# Fitting a nanobody to a phage-related protein from Clostridium kluyveri

The surface our nanobody covers is largely helical, with exposed hydrophobic side chains bordered by lysines and aspartates. It belongs to a phage-related protein from Clostridium kluyveri, and our sequence may represent just one domain. Nothing here is measured in a lab: the structures are predicted, and each outcome is a computed judgment of the interface.

The target: MSENTDMKQLGVEVELDRKRRLVFDLNALCDIEEKYESVDNAIKAVGKFGKGGMKDLRYMLWKGLSNEDEKLTEEDAGRLMDTPMLGVLTDKLLLALGISLPPKNESKNEETKGTDAAKK

The starting nanobody: EVQLQESGGGLVQAGGSLRLSCAASGSITNVILEGWYRQAPGKQREVVAVIDDDGDTNYVDSVKGRFTISRDNAKNTVYLQMNSLKPEDTAVYYCNVIYTRGSLRNEWGKGTLVTVSS

Here is the predicted structure of the unmutated complex.
Amino acid sequence: MSENTDMKQLGVEVELDRKRRLVFDLNALCDIEEKYESVDNAIKAVGKFGKGGMKDLRYMLWKGLSNEDEKLTEEDAGRLMDTPMLGVLTDKLLLALGISLPPKNESKNEETKGTDAAKK
Amino acid sequence: EVQLQESGGGLVQAGGSLRLSCAASGSITNVILEGWYRQAPGKQREVVAVIDDDGDTNYVDSVKGRFTISRDNAKNTVYLQMNSLKPEDTAVYYCNVIYTRGSLRNEWGKGTLVTVSS
């Protein structure tokens, strides 16, 4: 059992062919922003769970699995998908996106401005 | 901080209708996606219906044609109209809002029980 404590705390477990971990690292987030122009757009695409086709779910699954398995292709990720699991997969992908985002999304950078106001 | 409160659940006979409401306490300004999820006893929570900030929607196949998600921005409330209810629709229903306020926020309601008797 190979453990990277930091990656386990950031990742989301998903049951596919085996137990795998979803982690959107910086490279994945950059690729996602290139494809969708923003993480917000990717969230909409994933959250609408296959509307317009399965390609968005396949792509996002691929990017989330690539941290653990760098040799996995997008087609390999597609082979791991199971249509009855789409709702569960969607939830796992959205959760992984939320916890993988940089501290700015969690760091309350705008609260620092609010803290400055409170000092006044 | 936004808090979500569901209402409108209850016991209904098969074939009946219910309308669920999800009211947000506080201002939500940068909504990305809102939705309804459900969790039946012994099962994982699953998506039922979603609506994005442009009003675009999607539904799980098992509820298409029977359920309608809608939003009333003036009331800061999301609805799920549930028609032609079946016993398999029995679950706790949760509303969910994904929005940004400096950072990404993912808020869940406490849930409302829907029981459909055969």

Numbering runs sequentially along each chain, without an antibody numbering scheme. All replacements are in the nanobody, and each design is built on and compared with the best design so far.

## 1. Val50Gly

We begin in CDR2, where Val50 rests against target Lys48 and Phe49. With glycine there, the nanobody is expected to be a weaker binder. It cannot be placed reliably, probably because removing the side chain leaves a hydrophobic gap.

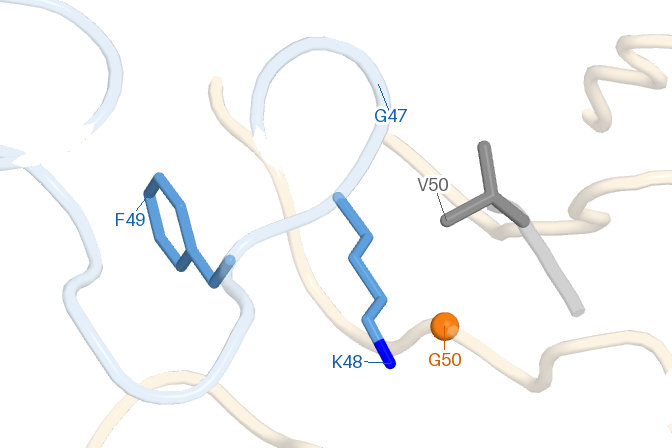
Val50Gly near target Gly47, Lys48 and Phe49, with the old side chain gray, the new one orange and target residues blue. Throughout, dashed lines are the polar contacts of just the one model drawn; the text follows the consensus of the predictions, so the two can differ.

## 2. Asp52Arg

Asp52, also in CDR2, lies against target Lys44 and forms a salt bridge with Lys48. Reversing its charge is expected to make a far weaker binder. No trustworthy pose emerges, and repulsion between arginine and those lysines is the likely cause.

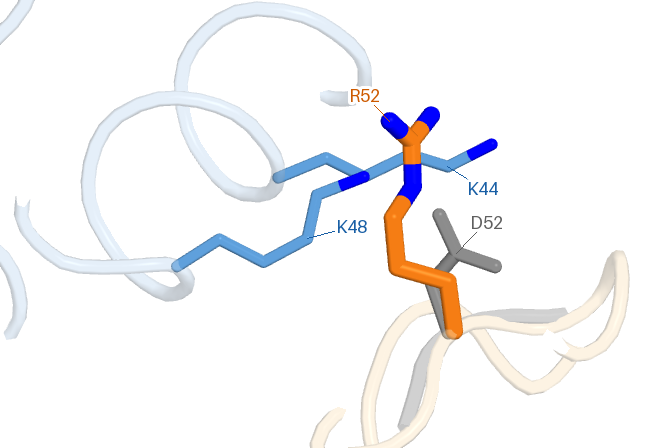
Asp52Arg laid onto the earlier pose, beside target Lys44 and Lys48.

## 3. Ser103Gly

In CDR3, Ser103 only grazes target Lys104. The glycine version is expected to be a weaker binder. It makes no lasting contact, but so small a loss hardly explains the result; extra loop flexibility may contribute.

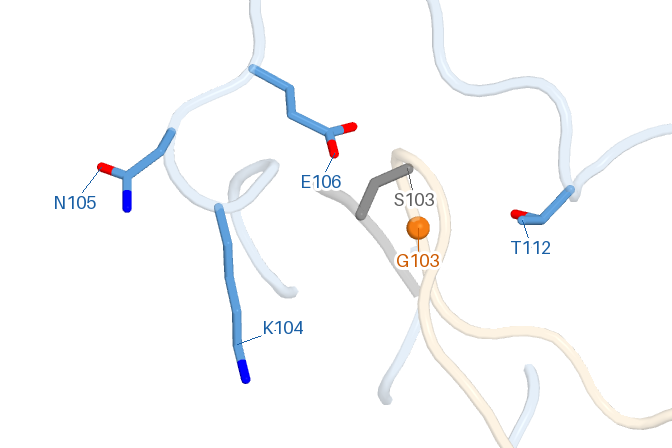
Ser103Gly near target Lys104, Asn105 and Glu106.

## 4. Ile32Glu + Asn58Gly + Leu104Ile

Ile32 in CDR1 sits on target Asp40, Ile43 and Lys44. Asn58 in CDR2 hydrogen-bonds to the target's Lys48 backbone and touches Phe49 and Lys51, while Leu104 in CDR3 meets target Ile43, Gly98 and Leu101. We expect a far weaker binder. The pose becomes uncertain, and with all these contacts altered together, we cannot assign blame.

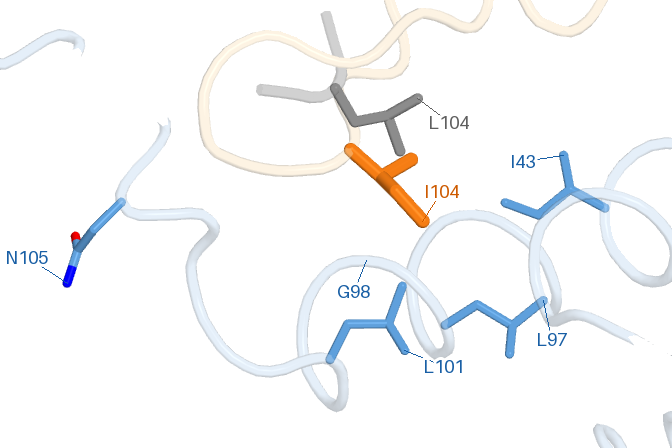
Leu104Ile among target Ile43, Gly98 and Leu101.

## 5. Asp56Trp + Ile98Met + Gly102Trp

Asp56 in CDR2 forms salt bridges with target Lys48 and Lys51. In CDR3, Ile98 leans on target Leu94, and Gly102 brushes target Lys104 and Asn105. This combination is expected to be a far weaker binder. It has no dependable pose, perhaps because of lost charge pairing or the bulk of the tryptophans.

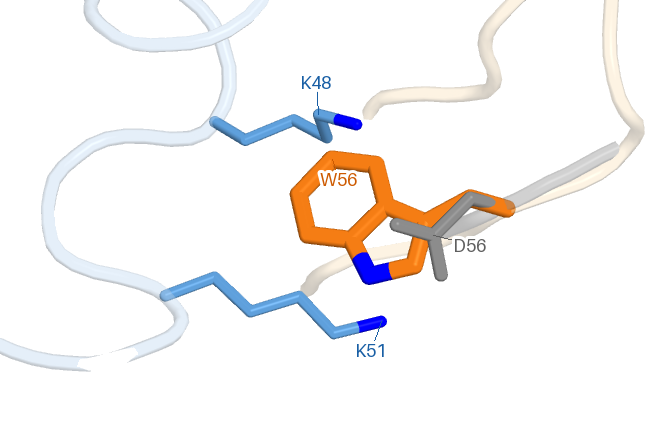
Asp56Trp laid onto the earlier pose, near target Lys48 and Lys51.

## 6. Asp56Ser

Now Asp56 alone changes, giving up its pairing with target Lys48 and Lys51. The result is expected to be a weaker binder. Serine scarcely reaches Lys48, and the pose shifts: nanobody Thr57 loses its backbone hydrogen bond to Lys51, while nanobody Trp108 gains a hydrogen bond to target Asp91. The negative charge seems useful in the starting arrangement.

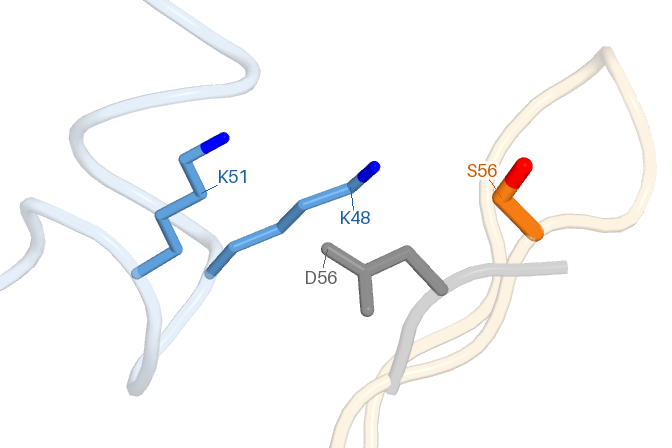
Asp56Ser beside target Lys48 and Lys51.

## 7. Asp52Leu + Thr100Asp + Gly102Ser

Asp52 contacts target Lys44 and Lys48, Thr100 in CDR3 has no steady partner, and Gly102 skims target Lys104 and Asn105. This design is expected to be a far stronger binder, and all three replacements carry forward.

Leu52 lies along both lysines, whose long carbon chains can accommodate a hydrophobic neighbor. Asp100 forms a salt bridge with target Lys104 but sits near the like-charged Asp40, and Ser102 makes only glancing contact. The pose also shifts. Framework Arg45 pairs with target Asp91, and framework Glu46 meets target Gly87 and Val88, while nanobody Asp56 loses its bridge to Lys48. The new seating may explain the gain, but no single replacement can take credit.

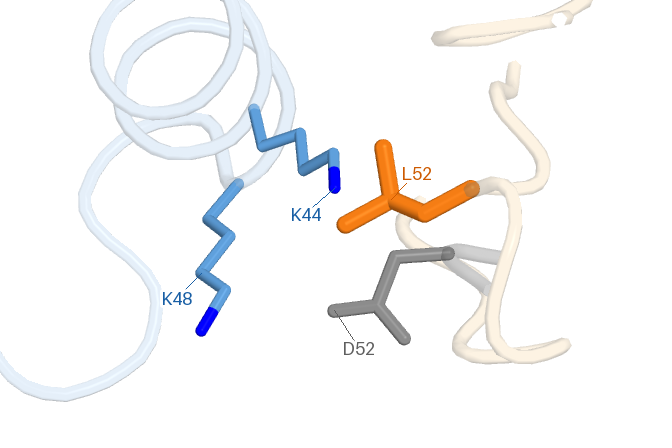
Asp52Leu against target Lys44 and Lys48.

## 8. Ile32Leu + Asn58Gln + Tyr59Asn

Ile32 still covers target Asp40, Ile43 and Lys44. Asn58 now hydrogen-bonds to target Lys51 and the Gly47 backbone and lies on Lys48 and Phe49, which its neighbor Tyr59 just reaches. The expected outcome is a far weaker binder. No convincing pose remains. The first two replacements are chemically mild, so shape may matter here, though Tyr59Asn could also be responsible.

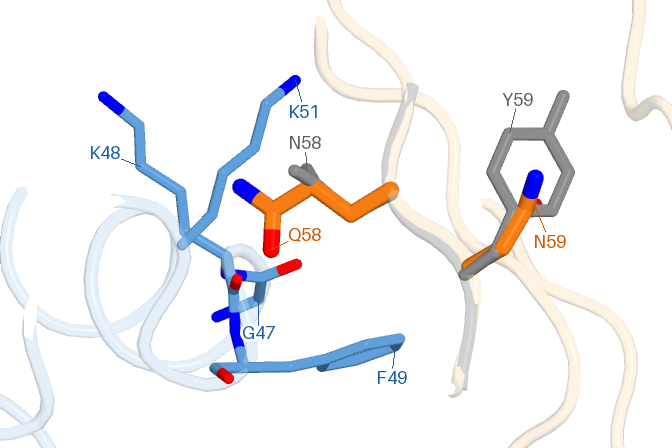
Asn58Gln + Tyr59Asn laid onto the earlier pose, near target Gly47, Lys48, Phe49 and Lys51.

## 9. Asp100Arg

Nanobody Asp100 pairs with target Lys104 while lying close to target Asp40. With its charge reversed, the nanobody is expected to be a stronger binder, and it becomes the best design so far. Arg100 rests against Asp40 and forms a salt bridge with it. Turning repulsion into attraction apparently outweighs the lost lysine pairing.

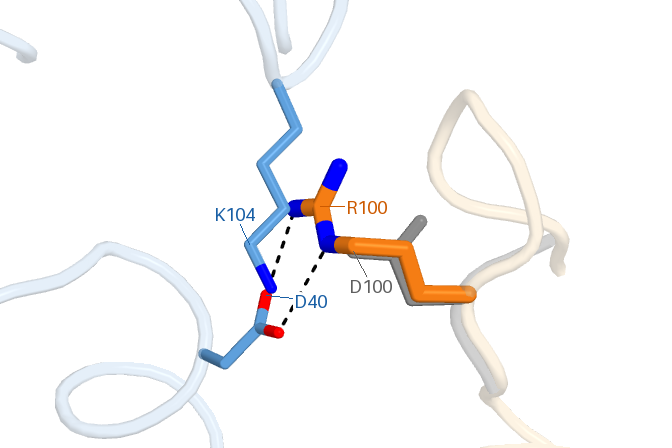
Asp100Arg with target Asp40 and Lys104.

## 10. Leu52Asp + Arg101Ser + Asn106Tyr

Leu52 lies on target Lys44 and Lys48. In CDR3, Arg101 has no regular partner, and Asn106 grazes target Leu94 and Leu95. Together these replacements are expected to give a weaker binder. Yet Asp52 recovers its salt bridge to Lys48, and Tyr106 settles on target Leu94 and Gly98. Ser101 stays free, and nanobody Asp53 loses its packing against Lys44. These contacts do not clearly explain the decline.

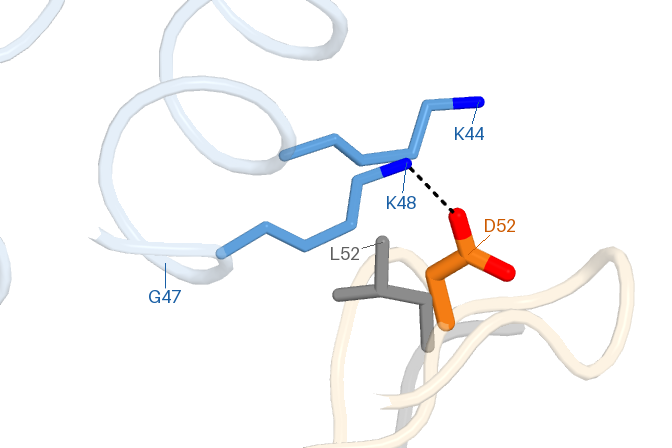
Leu52Asp near target Lys44, Gly47 and Lys48.

## 11. Val50Gly + Asp53Ser + Asn106Tyr

Val50 now contacts target Gly47 and Phe49, Asp53 in CDR2 forms a salt bridge with target Lys44, and Asn106 brushes target Leu94 and Leu95. Here we expect a far weaker binder. Its placement is unreliable. Val50Gly is a suspect, given design 1, and losing the salt bridge may add to the cost.

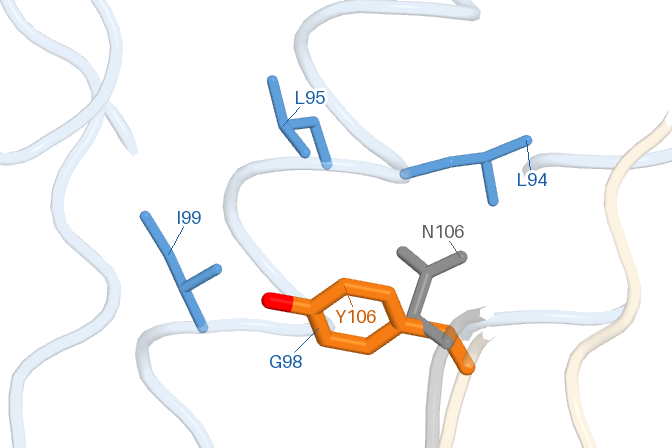
Asn106Tyr laid onto the earlier pose, near target Leu94, Leu95 and Gly98.

## 12. Val50Ala + Ile98Leu + Asn106Thr

Val50 covers target Gly47 and Phe49, Ile98 spans target Ile43 and Leu94, and Asn106 lies at the edge of the contact. This nanobody is expected to be a far weaker binder. Ala50 keeps only Phe49, Leu98 keeps only Ile43, and Thr106 skims target Gly98. Nanobody Asp53 and Arg100 lose packing too, suggesting a generally looser fit.

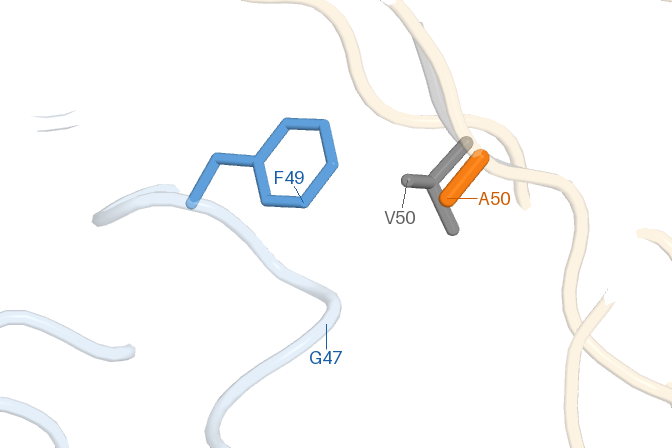
Val50Ala beside target Gly47 and Phe49.

## 13. Leu104Val

Nanobody Leu104 touches target Ile43 and Leu101. With valine, it is expected to be an equally strong binder, or nearly so, and we keep leucine. Val104 holds Ile43 but not Leu101, and nanobody Val50 slips off target Gly47. Those lost contacts appear dispensable here.

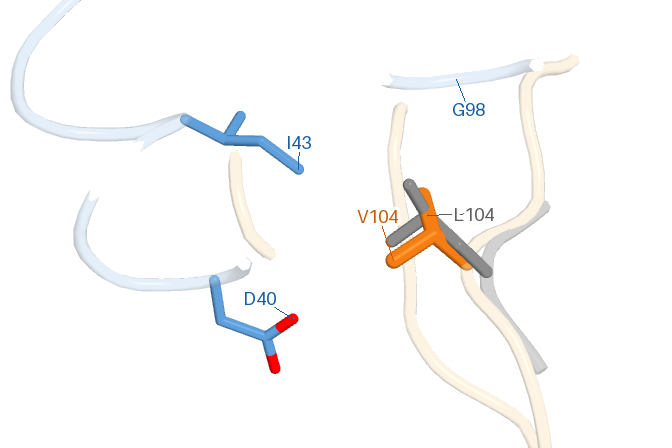
Leu104Val near target Asp40, Ile43 and Gly98, with the old binder laid onto the new pose.

## 14. Leu52Phe + Asp53Gln + Leu104Tyr

Leu52 rests on target Lys44 and Lys48, Asp53 pairs with Lys44, and Leu104 meets target Ile43 and Leu101. A weaker binder is expected. Phe52 contacts target Lys44 and Gly47, while Gln53 finds no steady partner. Tyr104 reaches target Val39, Asp40 and Ile43 and hydrogen-bonds to Asp40, which nanobody Arg100 no longer lies against. The new bonds may not make up for the missing Lys44 salt bridge.

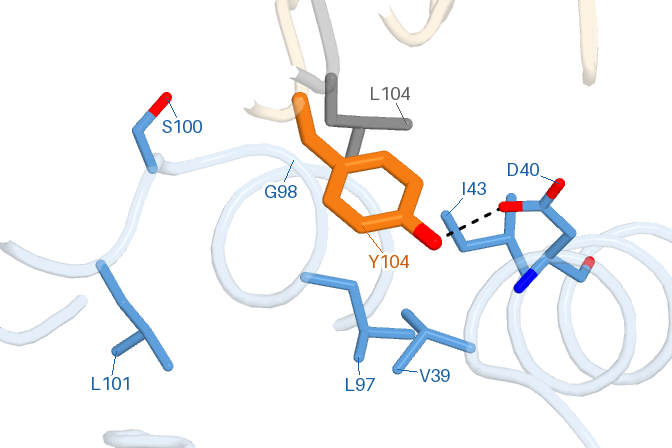
Leu104Tyr among target Val39, Asp40 and Ile43.

## 15. Ser102Asn

Nanobody Ser102 has no consistent contact at this point. The asparagine version is expected to be about as strong a binder, so serine stays. Asn102 merely brushes target Lys104 and Asn105, as suits a peripheral position.

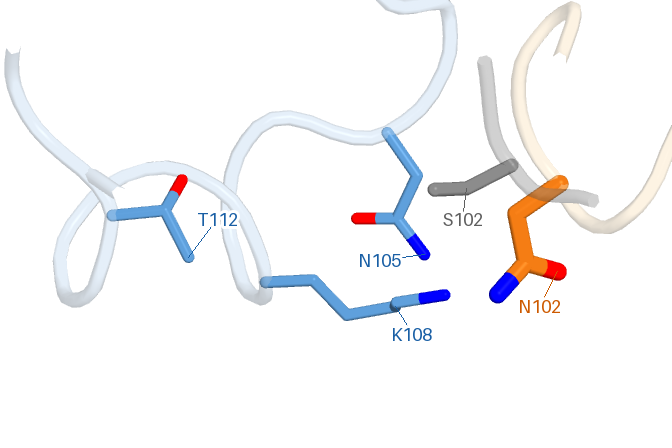
Ser102Asn near target Asn105, Lys108 and Thr112.

## 16. Ile32Glu

We return to Ile32, seated on target Asp40, Ile43 and Lys44. This replacement alone is expected to produce a far weaker binder. No reliable pose survives. Glutamate probably suffers from putting charge against Ile43 and near Asp40, which may also account for design 4.

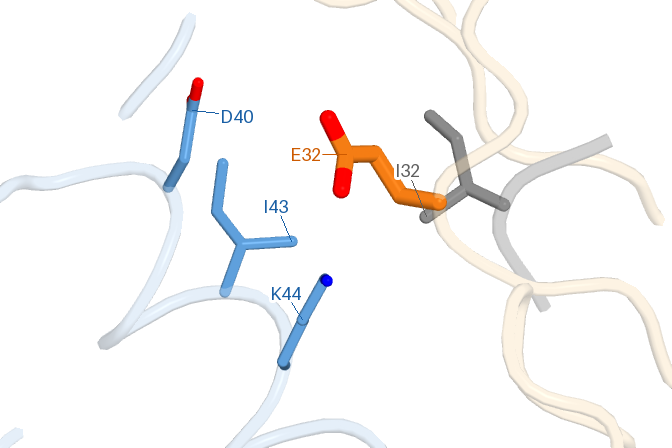
Ile32Glu at target Asp40, Ile43 and Lys44.

## 17. Ile32Gly + Ser102Gly + Ser103Asp

Ile32 occupies that same patch, Ser102 is free, and Ser103 grazes target Pro103. The design is expected to be a far weaker binder. Its position on the target is unresolved. Losing the isoleucine's packing is a plausible cause, although the CDR3 replacements may contribute.

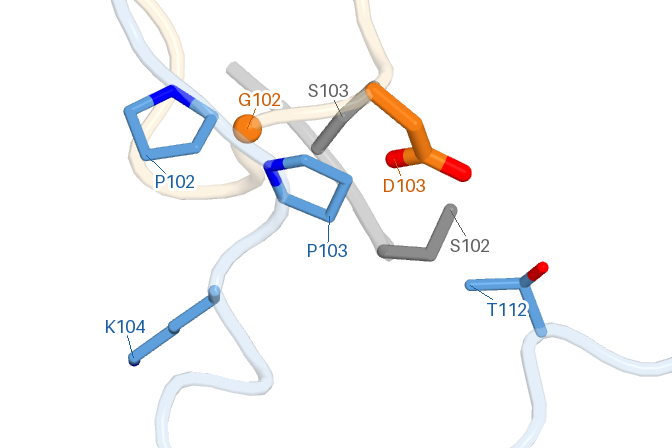
Ser102Gly + Ser103Asp laid onto the earlier pose, near target Pro102, Pro103 and Lys104.

## 18. Val50Ile + Asn58Asp + Tyr59Phe

Val50 touches target Gly47 and Phe49, Asn58 lies on target Lys48 and Phe49, and Tyr59 just reaches Phe49. We expect this to be a far weaker binder. The pose shifts: Ile50 contacts Lys48 instead, Asp58 only skims it, and Phe59 has no steady partner. Framework Tyr37 and Glu46 also lose contacts, despite some gains elsewhere. All three positions let go of Phe49, which may be the main cost.

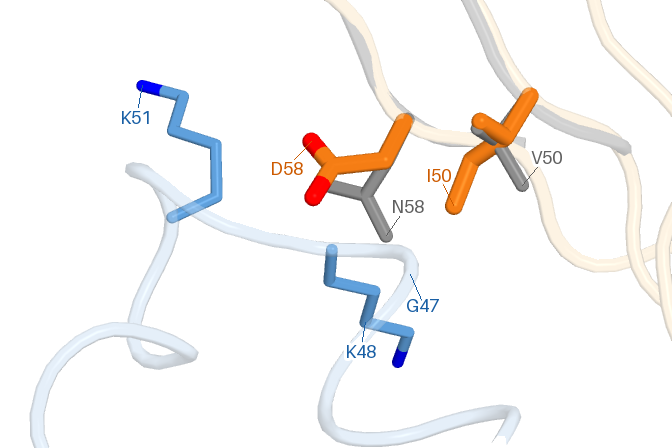
Asn58Asp + Val50Ile near target Gly47, Lys48 and Lys51, with the old binder laid onto the new pose.

## What this target wants

The overall best is design 9, which differs from the start by Asp52Leu + Thr100Arg + Gly102Ser. It is expected to be a far stronger binder than the starting nanobody, and its interface is predicted with confidence.

Its sequence: EVQLQESGGGLVQAGGSLRLSCAASGSITNVILEGWYRQAPGKQREVVAVILDDGDTNYVDSVKGRFTISRDNAKNTVYLQMNSLKPEDTAVYYCNVIYRRSSLRNEWGKGTLVTVSS

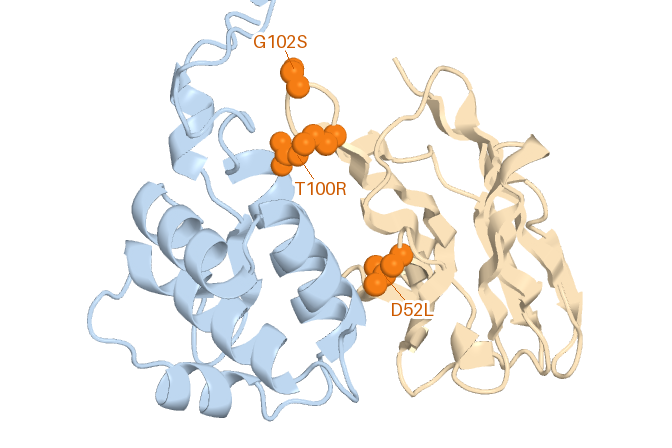
The final complex, with the target pale blue, the nanobody pale orange and side chains that differ from the start as orange spheres.

The predictions favor closely fitted aliphatic side chains: Ile32 on target Asp40, Ile43 and Lys44, Val50 on target Gly47 and Phe49, and Ile98 on target Ile43 and Leu94. Position 104 accepts leucine or valine against Ile43. Leu52 along the target's lysines and Asn58 over Lys48 and Phe49 also appear favorable, though neither is tested alone.

Around this packing, they favor matched charges: Arg100 for target Asp40 and, less directly, Asp53 for target Lys44. The framework contributes too, with Arg45 pairing with target Asp91 and Val47 contacting target Phe49, Gly87 and Thr90. Position 102 tolerates serine or asparagine.

The predictions argue against glutamate at 32, glycine at 50 and, in the starting design, arginine at 52, serine at 56 and glycine at 103. Above all, they favor keeping the target's Ile43 and Phe49 covered while giving the nearby charges suitable partners.